Side-chain replacements in a minibinder against an Achromobacter type I secretion domain

The starting design is an 88-residue minibinder that lays a strand and a helix against its target, the type I secretion C-terminal target domain (VC_A0849 subclass) from Achromobacter.

Target sequence: MLVGENDSTLTKYLDFRKEGYNTVIDVNTQGKLGTQGADQKIVLENVDLTHDAYGQFMNNQAIINDLLQKGKLNVDHG

Starting design: EDVEIRLPPRKIGGNEWEFIMYVYVDGKEYFPVTMYVTLNDDDDDDDDGNPKVKIYMESLEYVSENIRLLAYIIIFIAPAIAKKLNLQ

The predicted pose of the binder on its target:
Amino acid sequence: MLVGENDSTLTKYLDFRKEGYNTVIDVNTQGKLGTQGADQKIVLENVDLTHDAYGQFMNNQAIINDLLQKGKLNVDHG
Amino acid sequence: EDVEIRLPPRKIGGNEWEFIMYVYVDGKEYFPVTMYVTLNDDDDDDDDGNPKVKIYMESLEYVSENIRLLAYIIIFIAPAIAKKLNLQ
């Protein structure tokens, strides 16, 4: 069952891209990433979140779903 | 304002990672926020196998909303990042 379907809205806020050896997370704080582009940025140095264990490219939704599955943090905490 | 956080994960133990969040606002560096992620194996007797995340920072209420959002995103994904890095 697609547990991450409710989390598909995160693609409006976050986009993951590889830049050199780093992963850059482009962020739009208003959820308008697709129409307005990024207004904030996170750089994960020496981290590649854009490929799976077999070296295959992961699109933005797949990356988000993978992180949510591995992370298992409570989302509604204060 | 343009907020950028740079996060260079550093392995400090077999299952421990140090995530220092270097915060830049309009190109000027502010004080960093240090986060530690401890990974537990699934068969660890003391825990349910969930990673532990410890954060050492002042209250998020005193930082700008943009910094708080980015920090929350990093906190949210940090266990998964640590798991992925531990496999390398």
């Amino acid at each position: 069952m697609l547990v991450g379907e409710n989390d598909s809205t995160l693609t409006k806020y976050l986009d993951f891209r590889k830049e050199g050896y780093n992963t850059v997370i482009d962020v739009n704080t208003q959820g308008k990433l697709g129409t307005q582009g990024a207004d904030q940025k996170i750089v994960l140095e020496n981290v590649d979140l854009t490929h799976d264990a077999y070296g295959q490219f992961m699109n933005n939704q797949a990356i988000i779903n993978d992180l949510l599955q591995k992370g298992k943090l409570n989302v509604d905490h204060g | 304002e343009d907020v950028e956080i740079r996060l260079p994960p550093r392995k400090i133990g077999g299952n421990e990672w140090e995530f220092i969040m270097y915060v830049y606002v309009d190109g000027k560096e502010y004080f960093p926020v240090t986060m530690y992620v401890t990974l537990n194996d699934d068969d660890d007797d003391d825990d349910d196998g969930n990673p532990k995340v410890k954060i050492y920072m002042e209250s998020l209420e005193y930082v700008s909303e943009n910094i708080r959002l980015l920090a929350y995103i990093i906190i949210f994904i940090a266990p998964a990042i640590a798991k992925k890095l531990n496999l390398q």

The binder's first strand pairs with a target strand, V3, I5 and L7 making backbone hydrogen bonds to target K41, V43 and E45, while binder R6 forms a salt bridge with that glutamate. On the binder's helix, L70, I73 and I74 cover target I42. Further along, A80 meets target L67 and K70, and I81, K84 and L85 sit against target L44, V47 and L49.

All structures and outcomes here are computed predictions, and none has been tested at the bench. Each candidate is made from the best design so far, called the parent.

Candidate 1. Relative to the parent, V3A/R6E is predicted to weaken the association greatly. V3 rests against target Q40, and R6 lies over target V43 while pairing with E45. The variant cannot be placed reliably, but alanine offers less packing surface and glutamate would face a like charge. Either could be responsible.

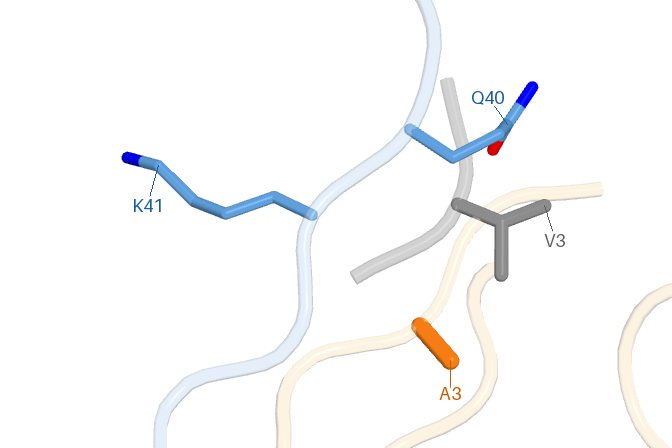
V3A laid onto the parent's pose near target Q40 and K41, with the old side chain gray, the new one orange and target residues blue. Each close-up shows one of several predicted models, with close polar atoms joined by dashes; the text counts only contacts that most of the models share.

Candidate 2. For A80Y/K84D, the computed consequence is a large loss in complex formation. A80 fits against target L67 and K70, while K84 lies on target L49 and hydrogen-bonds to the backbone of H51. No dependable binding mode emerges. Tyrosine may be too bulky here, and aspartate has neither lysine's reach nor its hydrogen-bond donor.

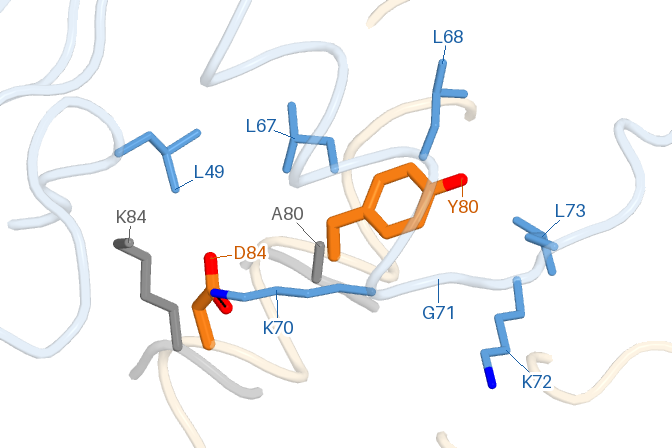
A80Y/K84D with target L49, L67, L68 and K70 through L73.

Candidate 3. The calculations indicate that L70F/K84Q/L85D strongly disfavors complex formation. In the parent, L70 touches target V27, Q40 and I42, K84 reaches target L49 and H51, and L85 covers target V47. A carboxylate beside that valine is plausibly costly, but with three replacements and an uncertain pose, the cause stays open.

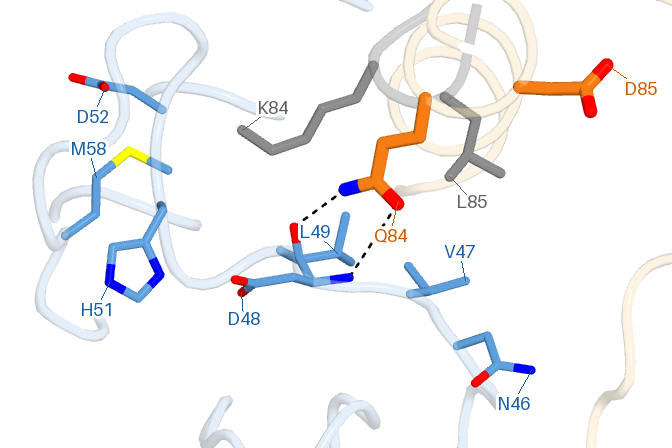
K84Q/L85D beside the target loop containing V47, L49 and H51.

Candidate 4. The predicted affinity of D2T/P9I comes out ahead of the parent's, and both replacements are carried forward. D2 only grazes target Q40, and threonine grazes both D39 and Q40. Isoleucine touches target V47 more lightly than proline does, and binder E4 loses its contact with target V43. These contacts do not explain the gain.

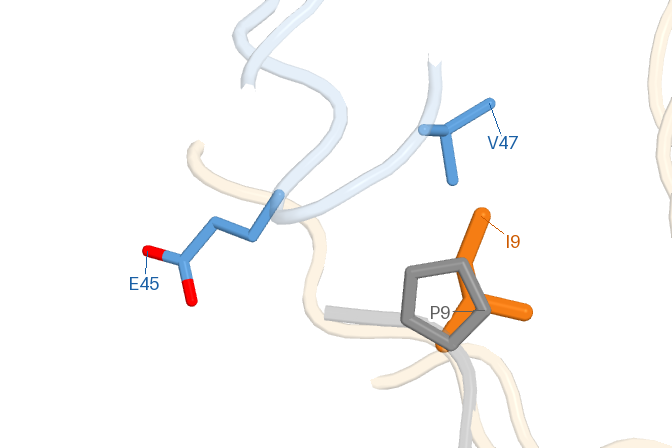
P9I near target E45 and V47.

Candidate 5. With I5V/K84S, affinity is expected to fall sharply. Valine keeps the backbone bonds to target K41 and V43 and adds contact with I42, although binder V3 loses its hydrogen bond to target Q40. Serine gives up target L49 and H51 for a hydrogen bond to target K70. Releasing that loop may be the cost, but K84S is not tested alone.

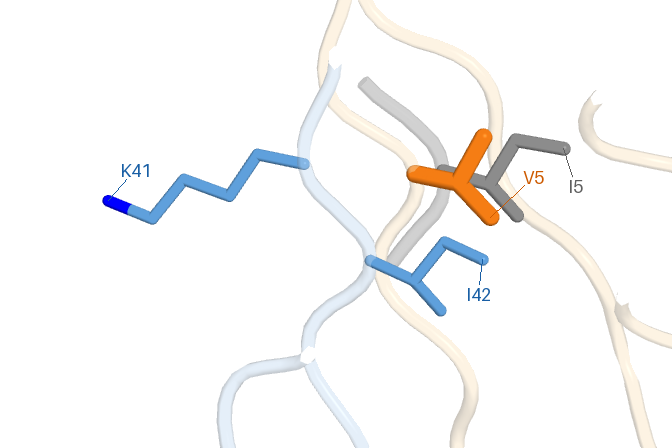
I5V beside target K41 and I42.

Candidate 6. Relative to the parent, I20T/I81V leaves the modelled association about the same, and the parent stays. Position 20 has no lasting contact with the target in either form. At 81, valine keeps target L49 but no longer reaches L44, so a slightly smaller hydrophobic side chain appears tolerable.

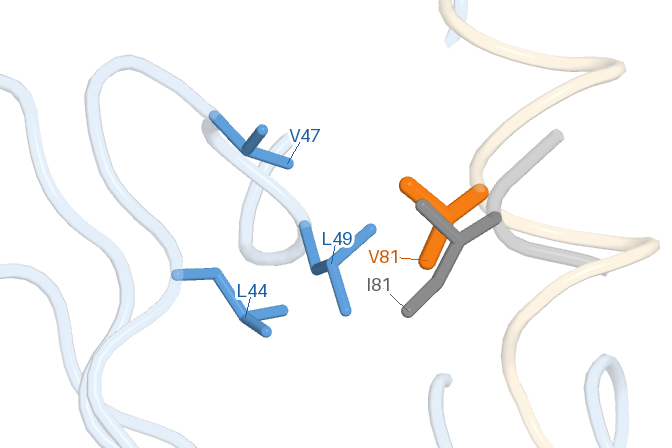
I81V with target L44, V47 and L49.

Candidate 7. The predicted consequence of L7V/N86Q is a gain in complex formation, making this the new parent. Valine preserves the backbone bonds to target V43 and E45 and the packing against L44, while neither residue at 86 engages the target. Valine's preference for strands might steady the pairing, though the contacts show no change and neither replacement is isolated.

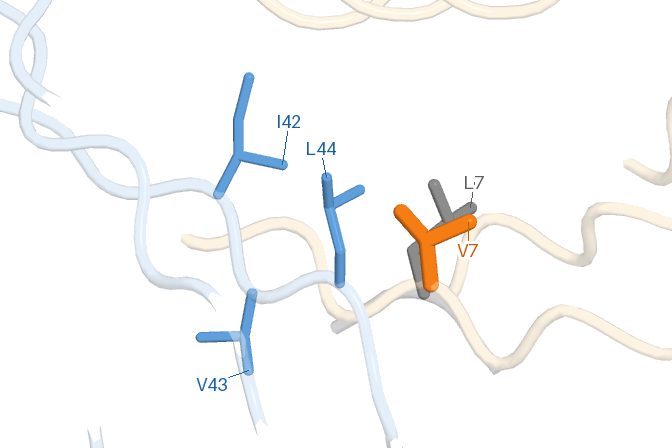
L7V alongside target I42, V43 and L44.

Candidate 8. By calculation, E4R/I9L heavily disfavors the complex. In this parent, E4 lies against target K41 and V43, and I9 against target L44 and V47. The variant finds no convincing pose. Arginine would bring a positive charge close to target K41, and leucine may suit the binder's strand less well than isoleucine.

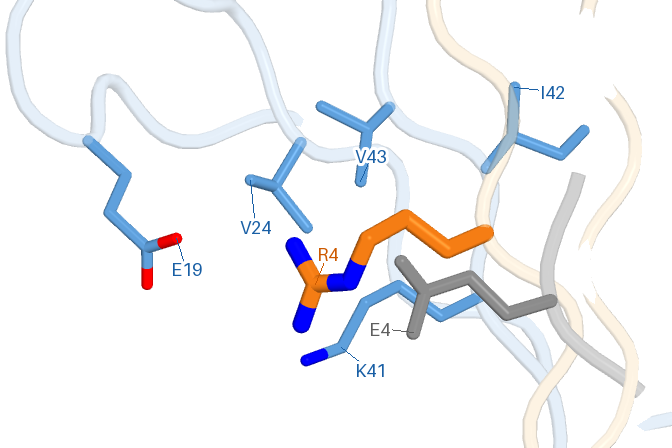
E4R laid onto the parent's pose near target E19, V24, K41, I42 and V43.

Candidate 9. The computed affinity of R6N/P8S/L70H comes out about even, so the parent stays. The salt bridge to target E45 goes, and N6 and S8 merely brush the target. H70 trades leucine's packing on target V27, Q40 and I42 for a backbone hydrogen bond to Q40. Binder V3 loses its own bond to Q40, while I5 gains contact with target I42. The new contacts may compensate, or the old ones may matter less than they appear to.

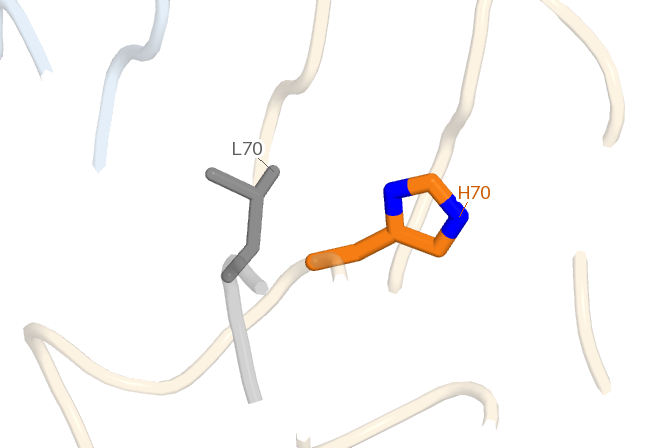
L70H, with the old binder laid onto the new pose.

Candidate 10. With D48P/N50R/A80V, affinity is expected to increase, and all three are carried forward. Binder loop positions 48 and 50 make no steady target contact before or after. Valine keeps alanine's partners, target L67 and K70, and may fill that space better. Nearby, binder F76 gains target G71 and I81 gains target V47, while I73 leaves target L14 and K83 loses its hydrogen bond to target K70. The helix may be better seated, but the loop replacements could also contribute.

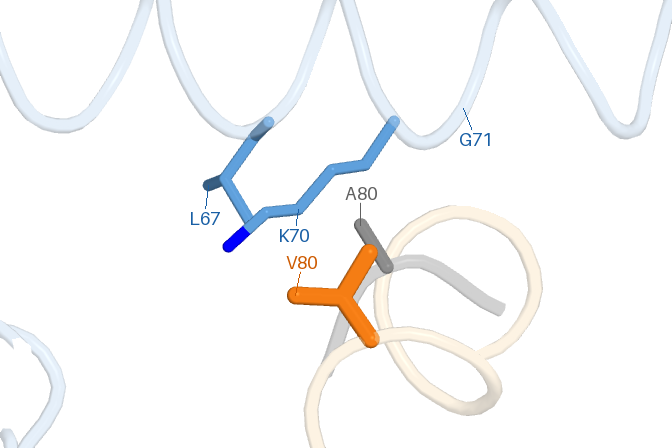
A80V with target L67, K70 and G71.

Candidate 11. Relative to the parent, Y22R/G49V makes little difference to the predicted association and is not kept. Neither binder position holds a contact with the target in either form, which fits the result.

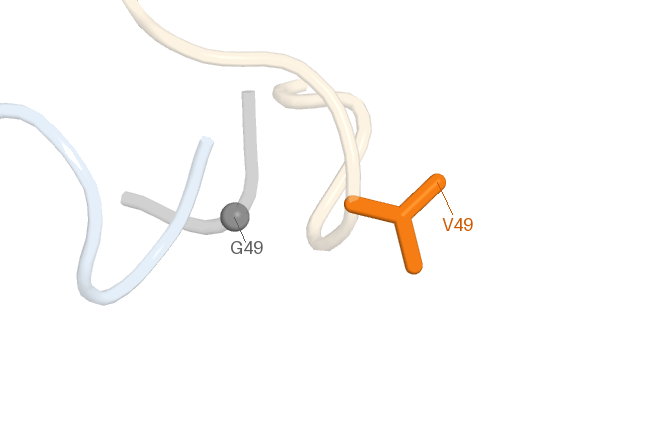
G49V, with the old binder superposed on the new pose.

Candidate 12. For V53I/E65P, the modelled consequence is no real difference in complex formation, and the parent stands. The longer isoleucine just reaches target N74, apparently too lightly to matter. Position 65 stays out of the interface as either glutamate or proline.

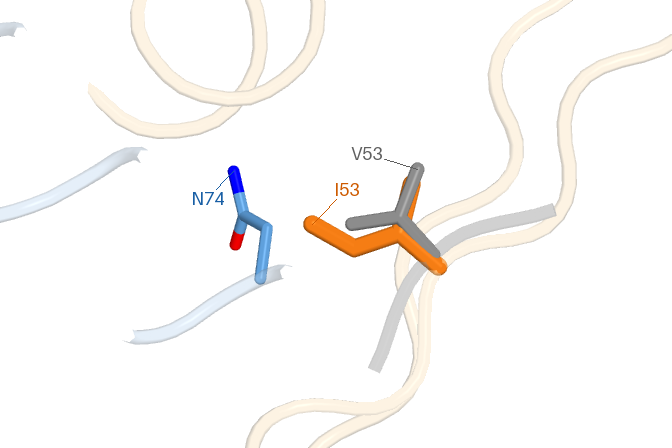
V53I near target N74.

Candidate 13. The calculations find D43S/I67V roughly neutral toward complex formation, so it is not adopted. Neither position engages the target before or after. Elsewhere, binder V53 gains a backbone hydrogen bond with target D76, and binder F76 meets target L67, without evident benefit.

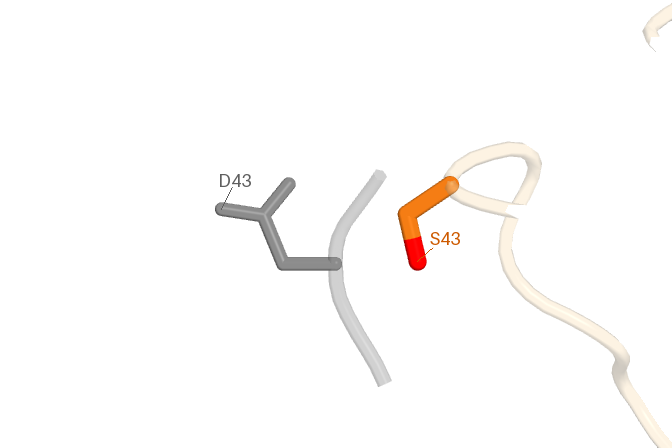
D43S, with the old binder laid onto the new pose.

Candidate 14. The predicted affinity of L70I/I81M comes out far behind the parent's. L70 covers target V27, Q40 and I42, and I81 now spans target L44, V47 and L49. The variant has no trustworthy pose. Both replacements remain hydrophobic, which points to shape. Since histidine at 70 is tolerated in candidate 9, leucine itself seems dispensable; the trouble could be branching close to the helix backbone at 70, or the longer methionine at 81.

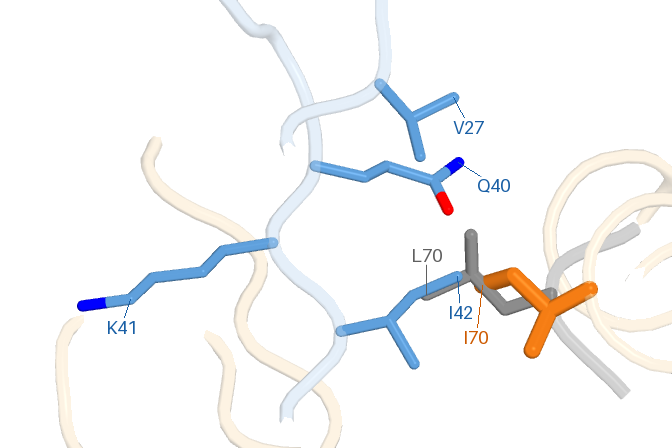
L70I with target V27, Q40, K41 and I42.

Candidate 15. With Y30R/G49V, affinity is expected to stay about where it is, and the parent is retained. Both positions lie in binder loops, and neither the old nor the new residues settle against the target.

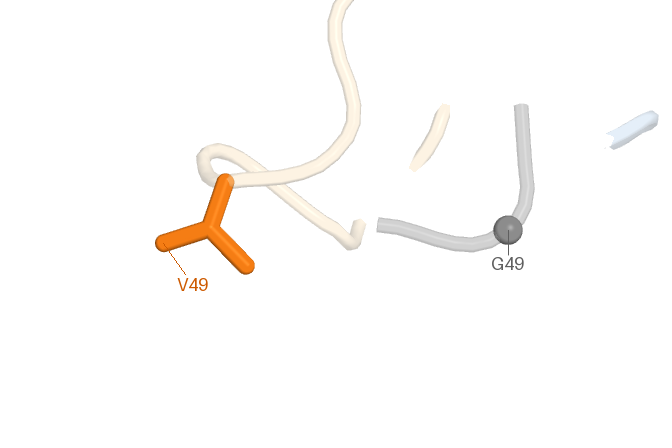
G49V in this candidate, with the old binder overlaid on the new pose.

Candidate 16. Relative to the parent, I5K/P51H greatly weakens the modelled association. Lysine keeps the backbone bonds to target K41 and V43, and the new histidine skims target L73, where proline has no steady contact. Binder F76 leaves target G71, and I73 regains target L14. Binder V3 loses its hydrogen bond to target Q40, but that also happens in the neutral candidate 9. A likelier cost is a charge at position 5, close to the hydrophobic target I42, though the histidine cannot be excluded.

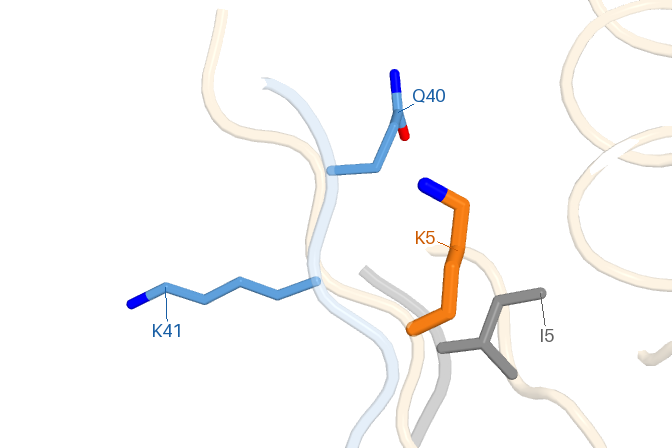
I5K beside target Q40 and K41.

The best design is candidate 10, which carries D2T/L7V/P9I/D48P/N50R/A80V/N86Q. It is predicted to bind far better than the start, with a confidently modelled interface.

Final design: ETVEIRVPIRKIGGNEWEFIMYVYVDGKEYFPVTMYVTLNDDDDDDDPGRPKVKIYMESLEYVSENIRLLAYIIIFIAPVIAKKLQLQ

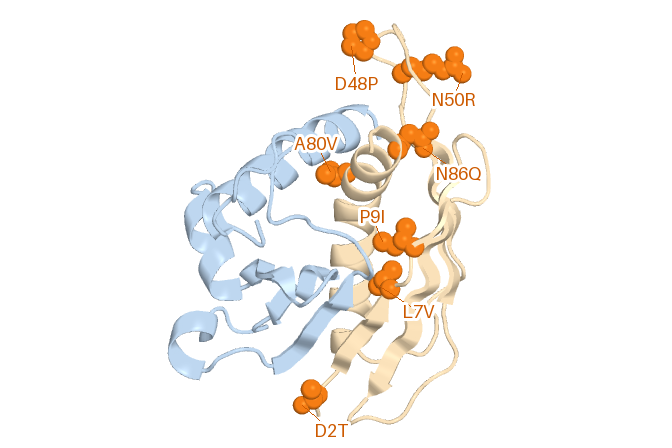
The whole final complex, with the target pale blue, the binder pale orange and side chains that differ from the start as orange spheres.

The predictions favor a binder that pairs a strand with target K41 to E45 and covers the adjoining hydrophobic surface with a helix. Binder positions 3, 5 and 7 carry the pairing and suit branched hydrophobic residues, here valine, isoleucine and valine. Between them, E4 and R6 complement the charges of target K41 and E45, although the salt bridge appears replaceable.

On the helix, the favored arrangement has aliphatic side chains at 70, 73 and 74 over target I42, F76 against target L68, and I77 and a compact V80 against target L67. I81 and L85 cover the patch around target V47, and a long hydrogen-bond donor, K84, reaches the backbone of target H51.

Because the replacements come in groups, the warnings are inferences. The models argue against like charges facing target K41 or E45, charged residues at 5 or 85, a large ring at 80, and shortening K84. Even swaps among hydrophobic residues at 70 and 81 call for care.